# A nanobody against a PqqD family protein

The target is a PqqD family protein from Rhodobacterales, possibly a single domain of it.

Target sequence: MNYRPFSNCVACDYADGIAVLNLQTNIYYSLDPVGATVWAALVPGADIATIVAAVTEEFDVTAEVCKPDIESLLSDMATQNLVETFP

Starting nanobody: QVQLQESGGGLVQAGDSLRLSCAASGRIDSKGPMGWFRQAPGKEREFVAASGRLILITDSVKGRFTISRNNAKNTVYLQMNSLKPEDTAVYYCVAASGPLSGGPITDDEFDYWGQGTQVTVSS

Structure prediction before any mutation:
């Protein structure tokens, strides 16, 4: 299963981080540094393994520790129409 | 049974700041979102912000309003900076027992509502 940005979302920089705007709802979603790394990894399309690898490369955390949190974050993003899944 | 109590509203001038607080009594799932709606005179209620796993903010207040939450106190805060006359409204604290839908954020997604606190911004 792969993830990519939903077509009606745009990311923007502002003072301390990254926000994603859902253009359909005009709701901004604030991403922490881990969330920003997840977003950057999925922009060209990525599976969970690729996204987890990007996080473990940038942060001092093991895949076993971060994978459940990343899966929960991706699920929340999909529910809020920020990302979509594809084969 | 959950009850929500807002505080911090009042009358201010354009450009001023206010901080709203909302304390919950009873058990709220710490993962369920808490947040704020507002209703200006003669208008529909509109979503302002919510704090759950993600922080959600409506476009019209982005960069001026900040939401935060203290789960130990079951309290959510709305810091409102650079207030404008169009921010004048009754602000309602809200809480949901489950995750929000992916569509427009509507009042029927929130199970618990406070009585509201008036914020009035004069020019």
């Amino acid at each position: 299963m792969n993830y990519r940005p939903f077509s009606n979302c745009v990311a923007c920089d502002y003072a301390d981080g990254i926000a994603v705007l859902n253009l359909q709802t005009n709701i901004y979603y604030s991403l922490d540094p881990v969330g920003a790394t997840v977003w950057a990894a999925l922009v060209p399309g990525a599976d969970i393994a690729t996204i987890v690898a990007a996080v473990t490369e940038e942060f001092d955390v093991t895949a076993e520790v971060c994978k459940p949190d990343i899966e929960s974050l991706l699920s929340d993003m999909a529910t809020q129409n920020l990302v979509e899944t594809f084969p | 049974q959950v009850q929500l109590q807002e505080s911090g509203g009042g009358l201010v001038q354009a450009g001023d700041s206010l901080r709203l607080s909302c304390a919950a009594s009873g058990r709220i799932d710490s993962k369920g979102p808490m947040g704020w709606f507002r209703q200006a005179p003669g208008k529909e209620r509109e979503f302002v912000a919510a704090s759950g796993r993600l922080i959600l903010i409506t476009d019209s207040v982005k960069g001026r309003f900040t939401i935060s939450r203290n789960n130990a106190k079951n309290t959510v805060y709305l810091q409102m900076n650079s207030l404008k006359p169009e921010d004048t409204a009754v602000y309602y604290c809200v809480a949901a027992s489950g995750p929000l839908s992916g569509g427009p954020i509507t009042d029927d997604e929130f199970d618990y509502w406070g009585q509201g606190t008036q914020v009035t911004v004069s020019s």

The site spans a strand region around target Asn26 to Leu31 and a helix running from Asp69 to Gln80. The binder's CDR2 loop pairs backbone to backbone with the strand and reaches the helix, CDR3 meets the helix's end, and framework Phe47 and Lys62 rest against the strand. Numbering is sequential along each chain, not an antibody scheme.

Every structure and binding effect described here is computed, not measured. Each variant is built on the current lead and compared with it.

## CDR2 and CDR3 at the strand and helix

Q: Is L56M/G102H better, worse or the same as the starting design for binding?

A: Better, by prediction, and it becomes the current lead. In CDR2, Leu56 packs against target Ile27 and Tyr29, while Met56 here keeps only Tyr29. In CDR3, His102 gives up glycine's hydrogen bonds to target Thr79 and Asn81. Binder Pro104 gains contact with target Thr25, but two backbone bonds to target Gln80 disappear, so the contacts do not explain the gain.

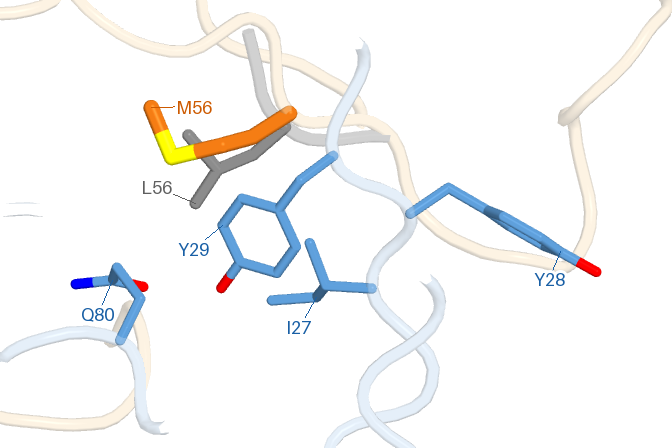
L56M beside target Ile27 and Tyr29, with the old side chain gray, the new one orange and target residues blue. These views use one predicted model apiece and draw its polar contacts as dashes; a bond that most other predictions lack is treated as absent in the text.

Q: Does R53K/L54I hold the target more tightly?

A: Seemingly not; its predicted grip loosens. In CDR2, Lys53 keeps arginine's salt bridge to target Asp76 but trades packing for a hydrogen bond to Ser72. Ile54 keeps target Tyr29 and swaps Asp76 for Leu31 and Leu73. Either mutation could be responsible.

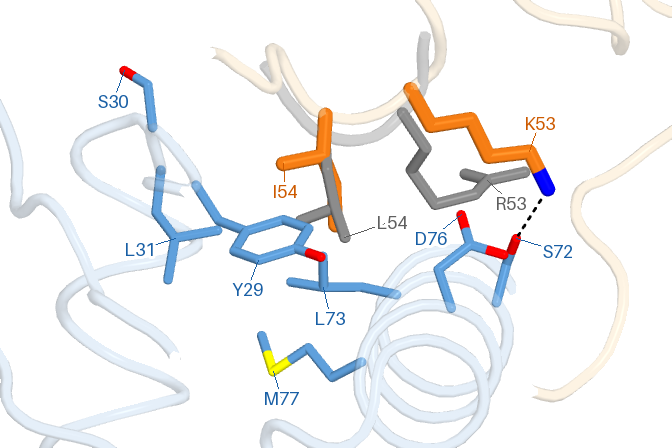
R53K/L54I near target Tyr29, Leu31, Ser72, Leu73 and Asp76.

Q: Is I55M worth it?

A: Not for binding; no change is expected, so the lead stands. Met55 loses isoleucine's packing on target Ser30 but keeps the backbone hydrogen bond, which probably matters more.

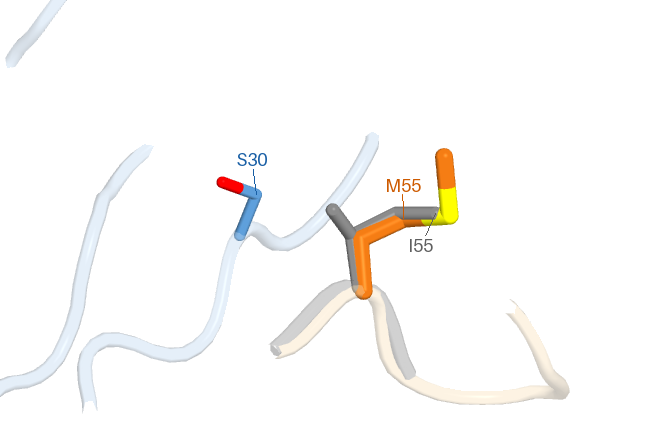
I55M beside target Ser30.

Q: Would you expect L100I to destabilise the complex?

A: Yes, the complex is predicted to be less stable. Both CDR3 side chains only graze target Thr79 and Gln80, leaving the loss unexplained. Isoleucine branches nearer the backbone and may suit the loop's shape less well.

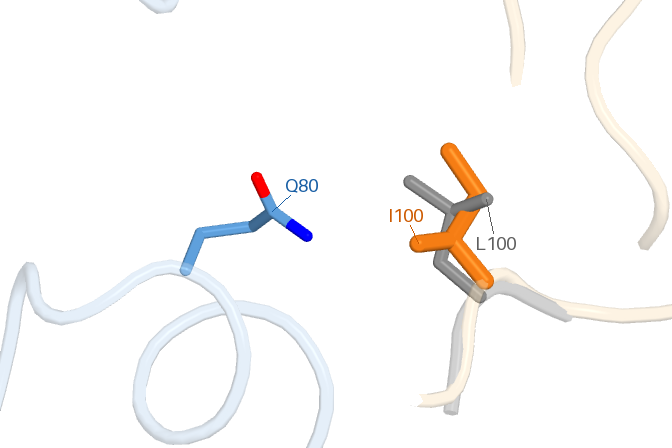
L100I beside target Gln80.

## CDR1 and the far end of CDR2

Q: What is the call on G32Y/D59A: keep, cut or indifferent?

A: Keep; predicted binding improves greatly, making this the current lead. Position 32 in CDR1 has no lasting target contact before or after. Ala59, like aspartate, bonds to the backbone of target Asn26 and packs against Asn26 and Tyr28. Removing a partly buried charge may help, or tyrosine may support the binder's loops, but the two effects cannot be separated.

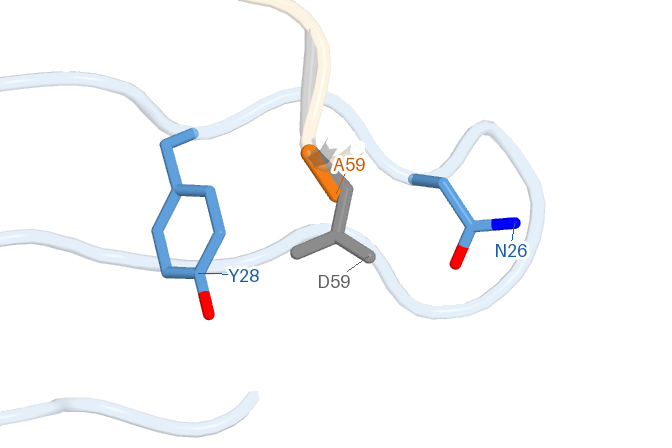
D59A beside target Asn26 and Tyr28.

Q: Is A59F better, worse or the same as the current lead?

A: Worse, in the prediction. Phe59 makes the same contacts with target Asn26 and Tyr28 as alanine. Its large ring gains no new partner and may fit this spot poorly.

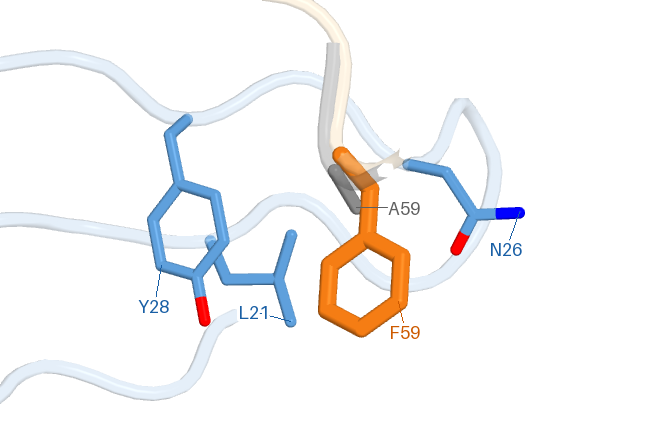
A59F near target Leu21, Asn26 and Tyr28.

## The helix face and neighbouring contacts

Q: Does R53K/G103N grip the target more tightly?

A: Seemingly not; modelled binding weakens. Lys53 keeps the salt bridge to target Asp76 and bonds to Ser72, but loses the packing that arginine makes on Ser72 and Leu73 in this lead. In CDR3, Asn103 replaces glycine's backbone bond to target Gln80 with packing against Gln80 and Asn81.

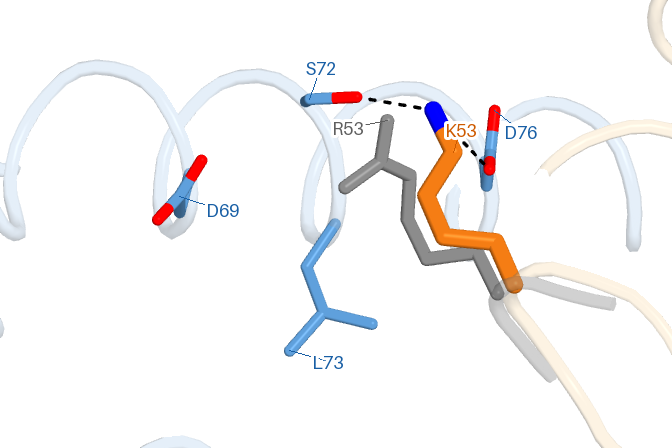
R53K near target Ser72, Leu73 and Asp76.

Q: Is G103P worth making?

A: Probably, yes. A gain in binding is predicted, and this becomes the current lead. Pro103 packs against target Gln80 and Asn81, while binder His102 takes over the backbone hydrogen bonding to Gln80. Asparagine reached the same two residues, so proline's particular benefit may be stiffening the loop.

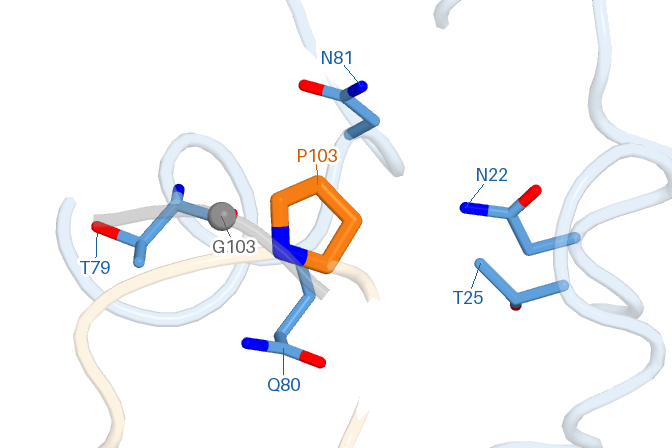
G103P near target Thr79, Gln80 and Asn81.

Q: Would R53K/I105P destabilise the complex?

A: Yes, severely, according to the prediction. Lys53 again keeps its salt bridge but loses target Leu73. Pro105 packs on target Ile27 as isoleucine does, and binder Pro104 gains Thr25 of the target. These small shifts hardly explain the drop; a third consecutive proline may strain CDR3.

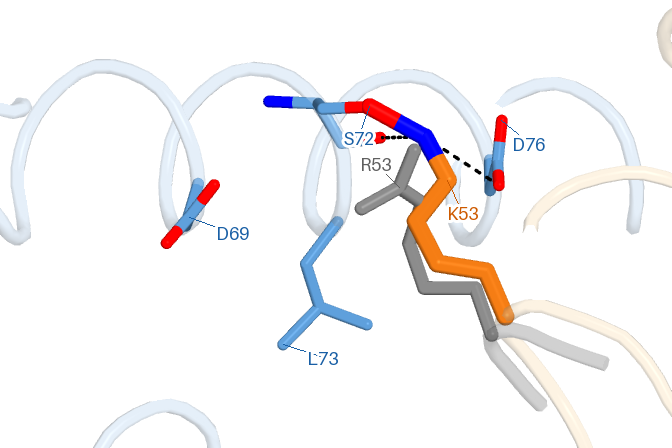
R53K beside target Asp69, Ser72, Leu73 and Asp76.

Q: Keep, cut or indifferent on R53G/I55V?

A: Indifferent; computed binding is flat, and the lead stays. Gly53 gives up the salt bridge and helix packing, just brushing target Asp76. Val55 preserves both the bond and the packing at target Ser30, and binder Leu54 gains contact with target Gln80. The salt bridge appears dispensable, at least in this combination.

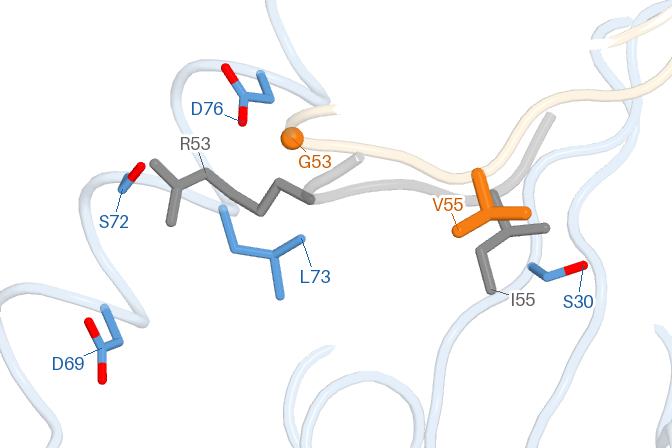
R53G/I55V near target Ser30, Ser72, Leu73 and Asp76.

Q: Is R53Y/S101E better, worse or the same?

A: Worse, as modelled. Tyr53 leaves target Asp76 and Leu73, hydrogen-bonding to Asp69 and packing on Asp69 and Ser72. In CDR3, Glu101 only skims target Thr79, as serine does. Binder Leu54 and Leu100 gain contacts with target Leu73 and Thr79 respectively. Removing a positive charge and adding a negative one may be unfavorable near this acidic helix.

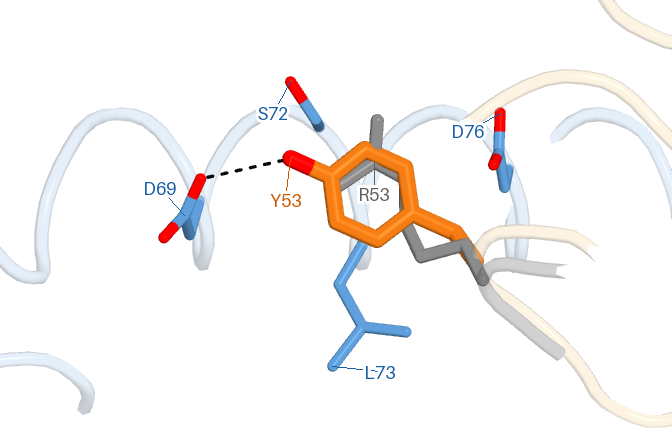
R53Y near target Asp69, Ser72 and Asp76.

Q: Does R53Y/M56W hold on more tightly?

A: Seemingly not; its predicted grip loosens sharply. Tyr53 retains only packing on target Asp76. Trp56 keeps methionine's contacts in this lead, target Ile27 and Tyr29, and adds packing and a hydrogen bond at Gln80. However, binder Leu54 loses target Asp76, and Ile105 slides from target Ile27 to Thr25. The bulky rings may be displacing their neighbours.

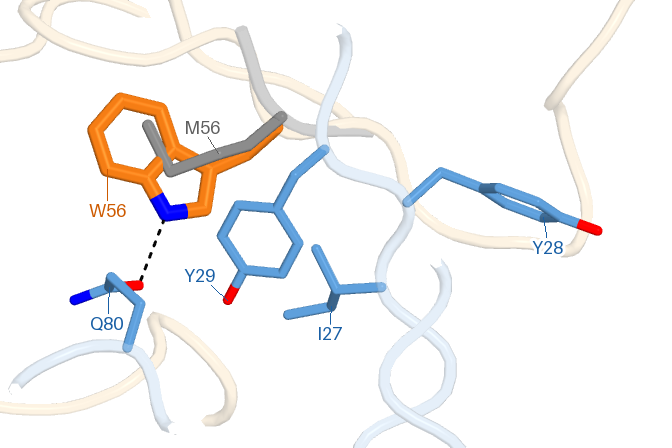
M56W among target Ile27, Tyr29 and Gln80.

## The paired strand and its surroundings

Q: Is I57P/P104N worth trying?

A: Probably not; binding is predicted to fall steeply. In the lead, CDR2 Ile57 bonds backbone to backbone with target Tyr28, and Pro104 lightly touches target Thr25. The variant yields no reliable bound structure, so its contacts are unknown. Proline lacks a backbone NH and plausibly disrupts the strand pairing, though Asn104 may contribute.

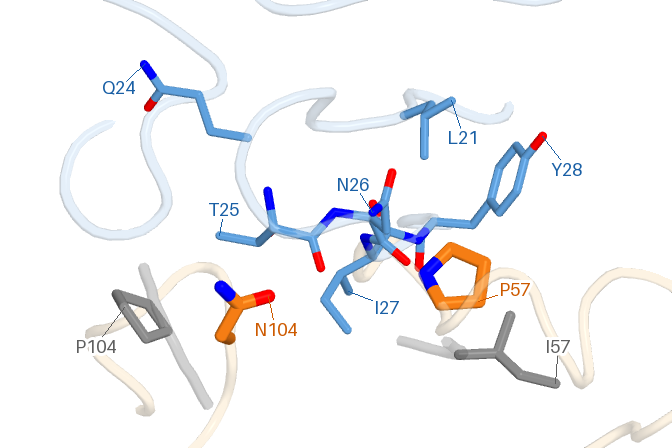
I57P/P104N laid onto the earlier design's pose, near target Thr25, Asn26, Ile27 and Tyr28.

Q: Would you expect A59T/I105L to destabilise the complex?

A: No, predicted stability stays about the same, and the lead is unchanged. Thr59, still small and uncharged, keeps alanine's contacts with target Asn26 and Tyr28. Leu105 shifts from target Ile27 to Thr25, while binder Pro104 picks up Ile27, perhaps compensating.

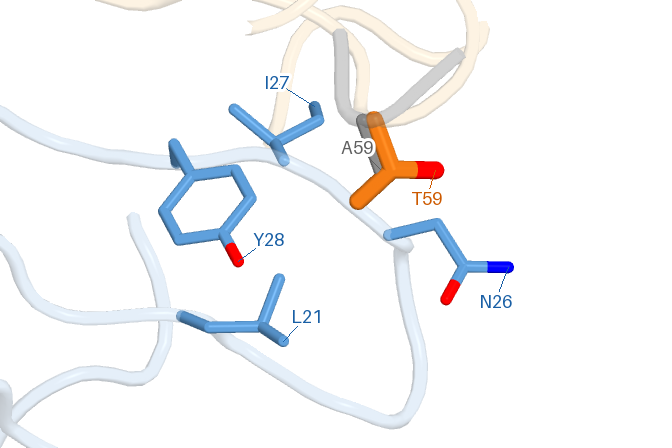
A59T near target Asn26, Ile27 and Tyr28.

Q: What about T58R: keep, cut or indifferent?

A: Indifferent; expected binding is level, so it is not carried forward. Both CDR2 side chains scarcely reach target Asn26 and Ile27, which suggests that this position faces away from the interface.

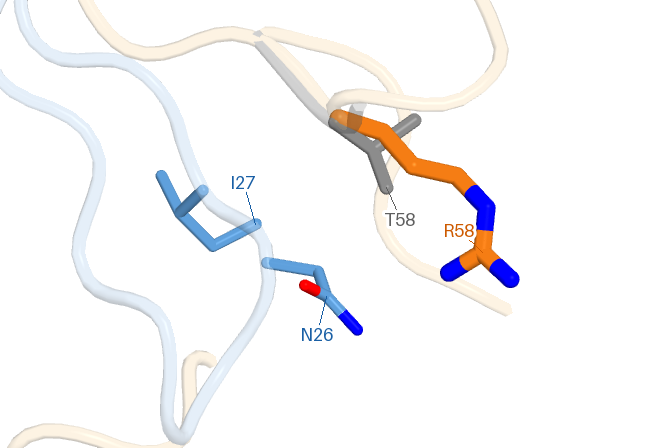
T58R beside target Asn26 and Ile27.

Q: Is R53D/M56L better, worse or the same?

A: Much worse, by prediction. Asp53 bonds to target Ser72 but replaces the salt bridge with a negative charge close to Asp76. Leu56 keeps the packing on target Ile27 and Tyr29. Repulsion is a likely cause, despite a new salt bridge from binder Lys31 to target Asp69, although reversing the earlier L56M may also cost something.

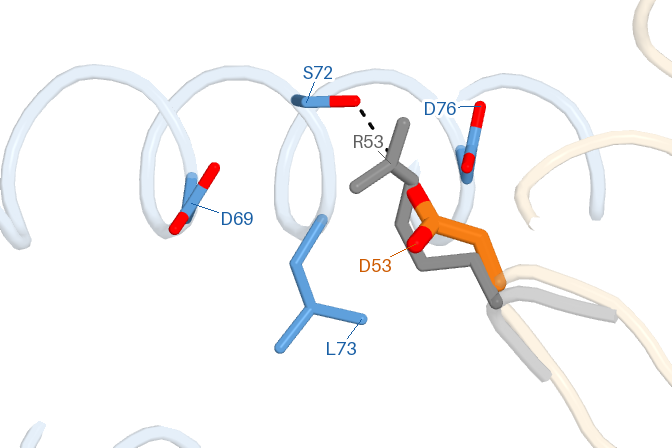
R53D near target Asp69, Ser72 and Asp76.

Q: Does I55R/P104S bind more tightly?

A: Seemingly not; its computed grip stays similar, and the lead stands. Arg55 retains the backbone bond and packing at target Ser30, while Ser104, like proline, has only glancing contact with target Thr25. Both positions appear tolerant.

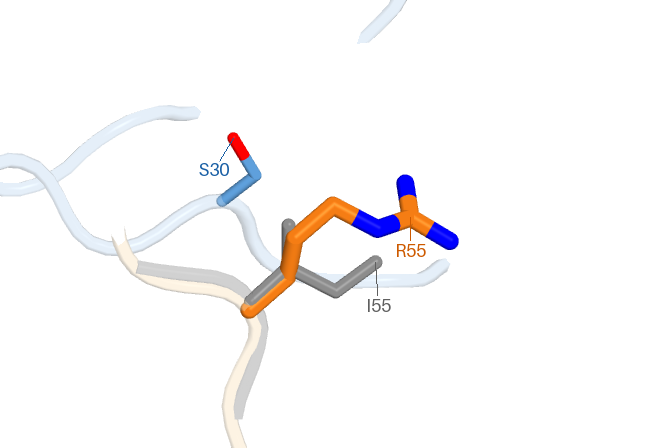
I55R beside target Ser30.

## The whole interface

The best design carries G32Y/L56M/D59A/G102H/G103P. It is predicted to bind far better than the start, and its interface is modelled with confidence.

Final sequence: QVQLQESGGGLVQAGDSLRLSCAASGRIDSKYPMGWFRQAPGKEREFVAASGRLIMITASVKGRFTISRNNAKNTVYLQMNSLKPEDTAVYYCVAASGPLSHPPITDDEFDYWGQGTQVTVSS

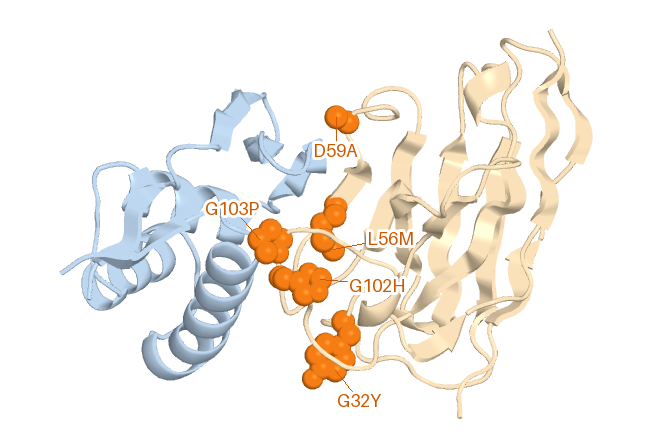
The final complex, with the target pale blue, the binder pale orange and side chains that differ from the start as orange spheres.

The predictions favor a binder whose positions 55, 57 and 59 pair through their backbones with target Ser30, Tyr28 and Asn26. Position 55 accepts varied side chains, 59 seems to suit small, uncharged ones, and proline at 57 is best avoided. Hydrophobic Phe47, Leu54, Met56 and Ile105 cover target Ile27 and Tyr29, where tryptophan at 56 looks risky.

Facing target Asp76, the predictions favor keeping Arg53. Glycine is tolerated in one pairing, while every variant with lysine, tyrosine or aspartate fares worse, though always alongside another mutation.

At target Gln80 and Asn81, they favor leucine over isoleucine at 100 and proline over glycine at 103, each supported by a single mutation. Tyr32, Met56, Ala59 and His102 arrive in pairs, so their individual worth remains uncertain.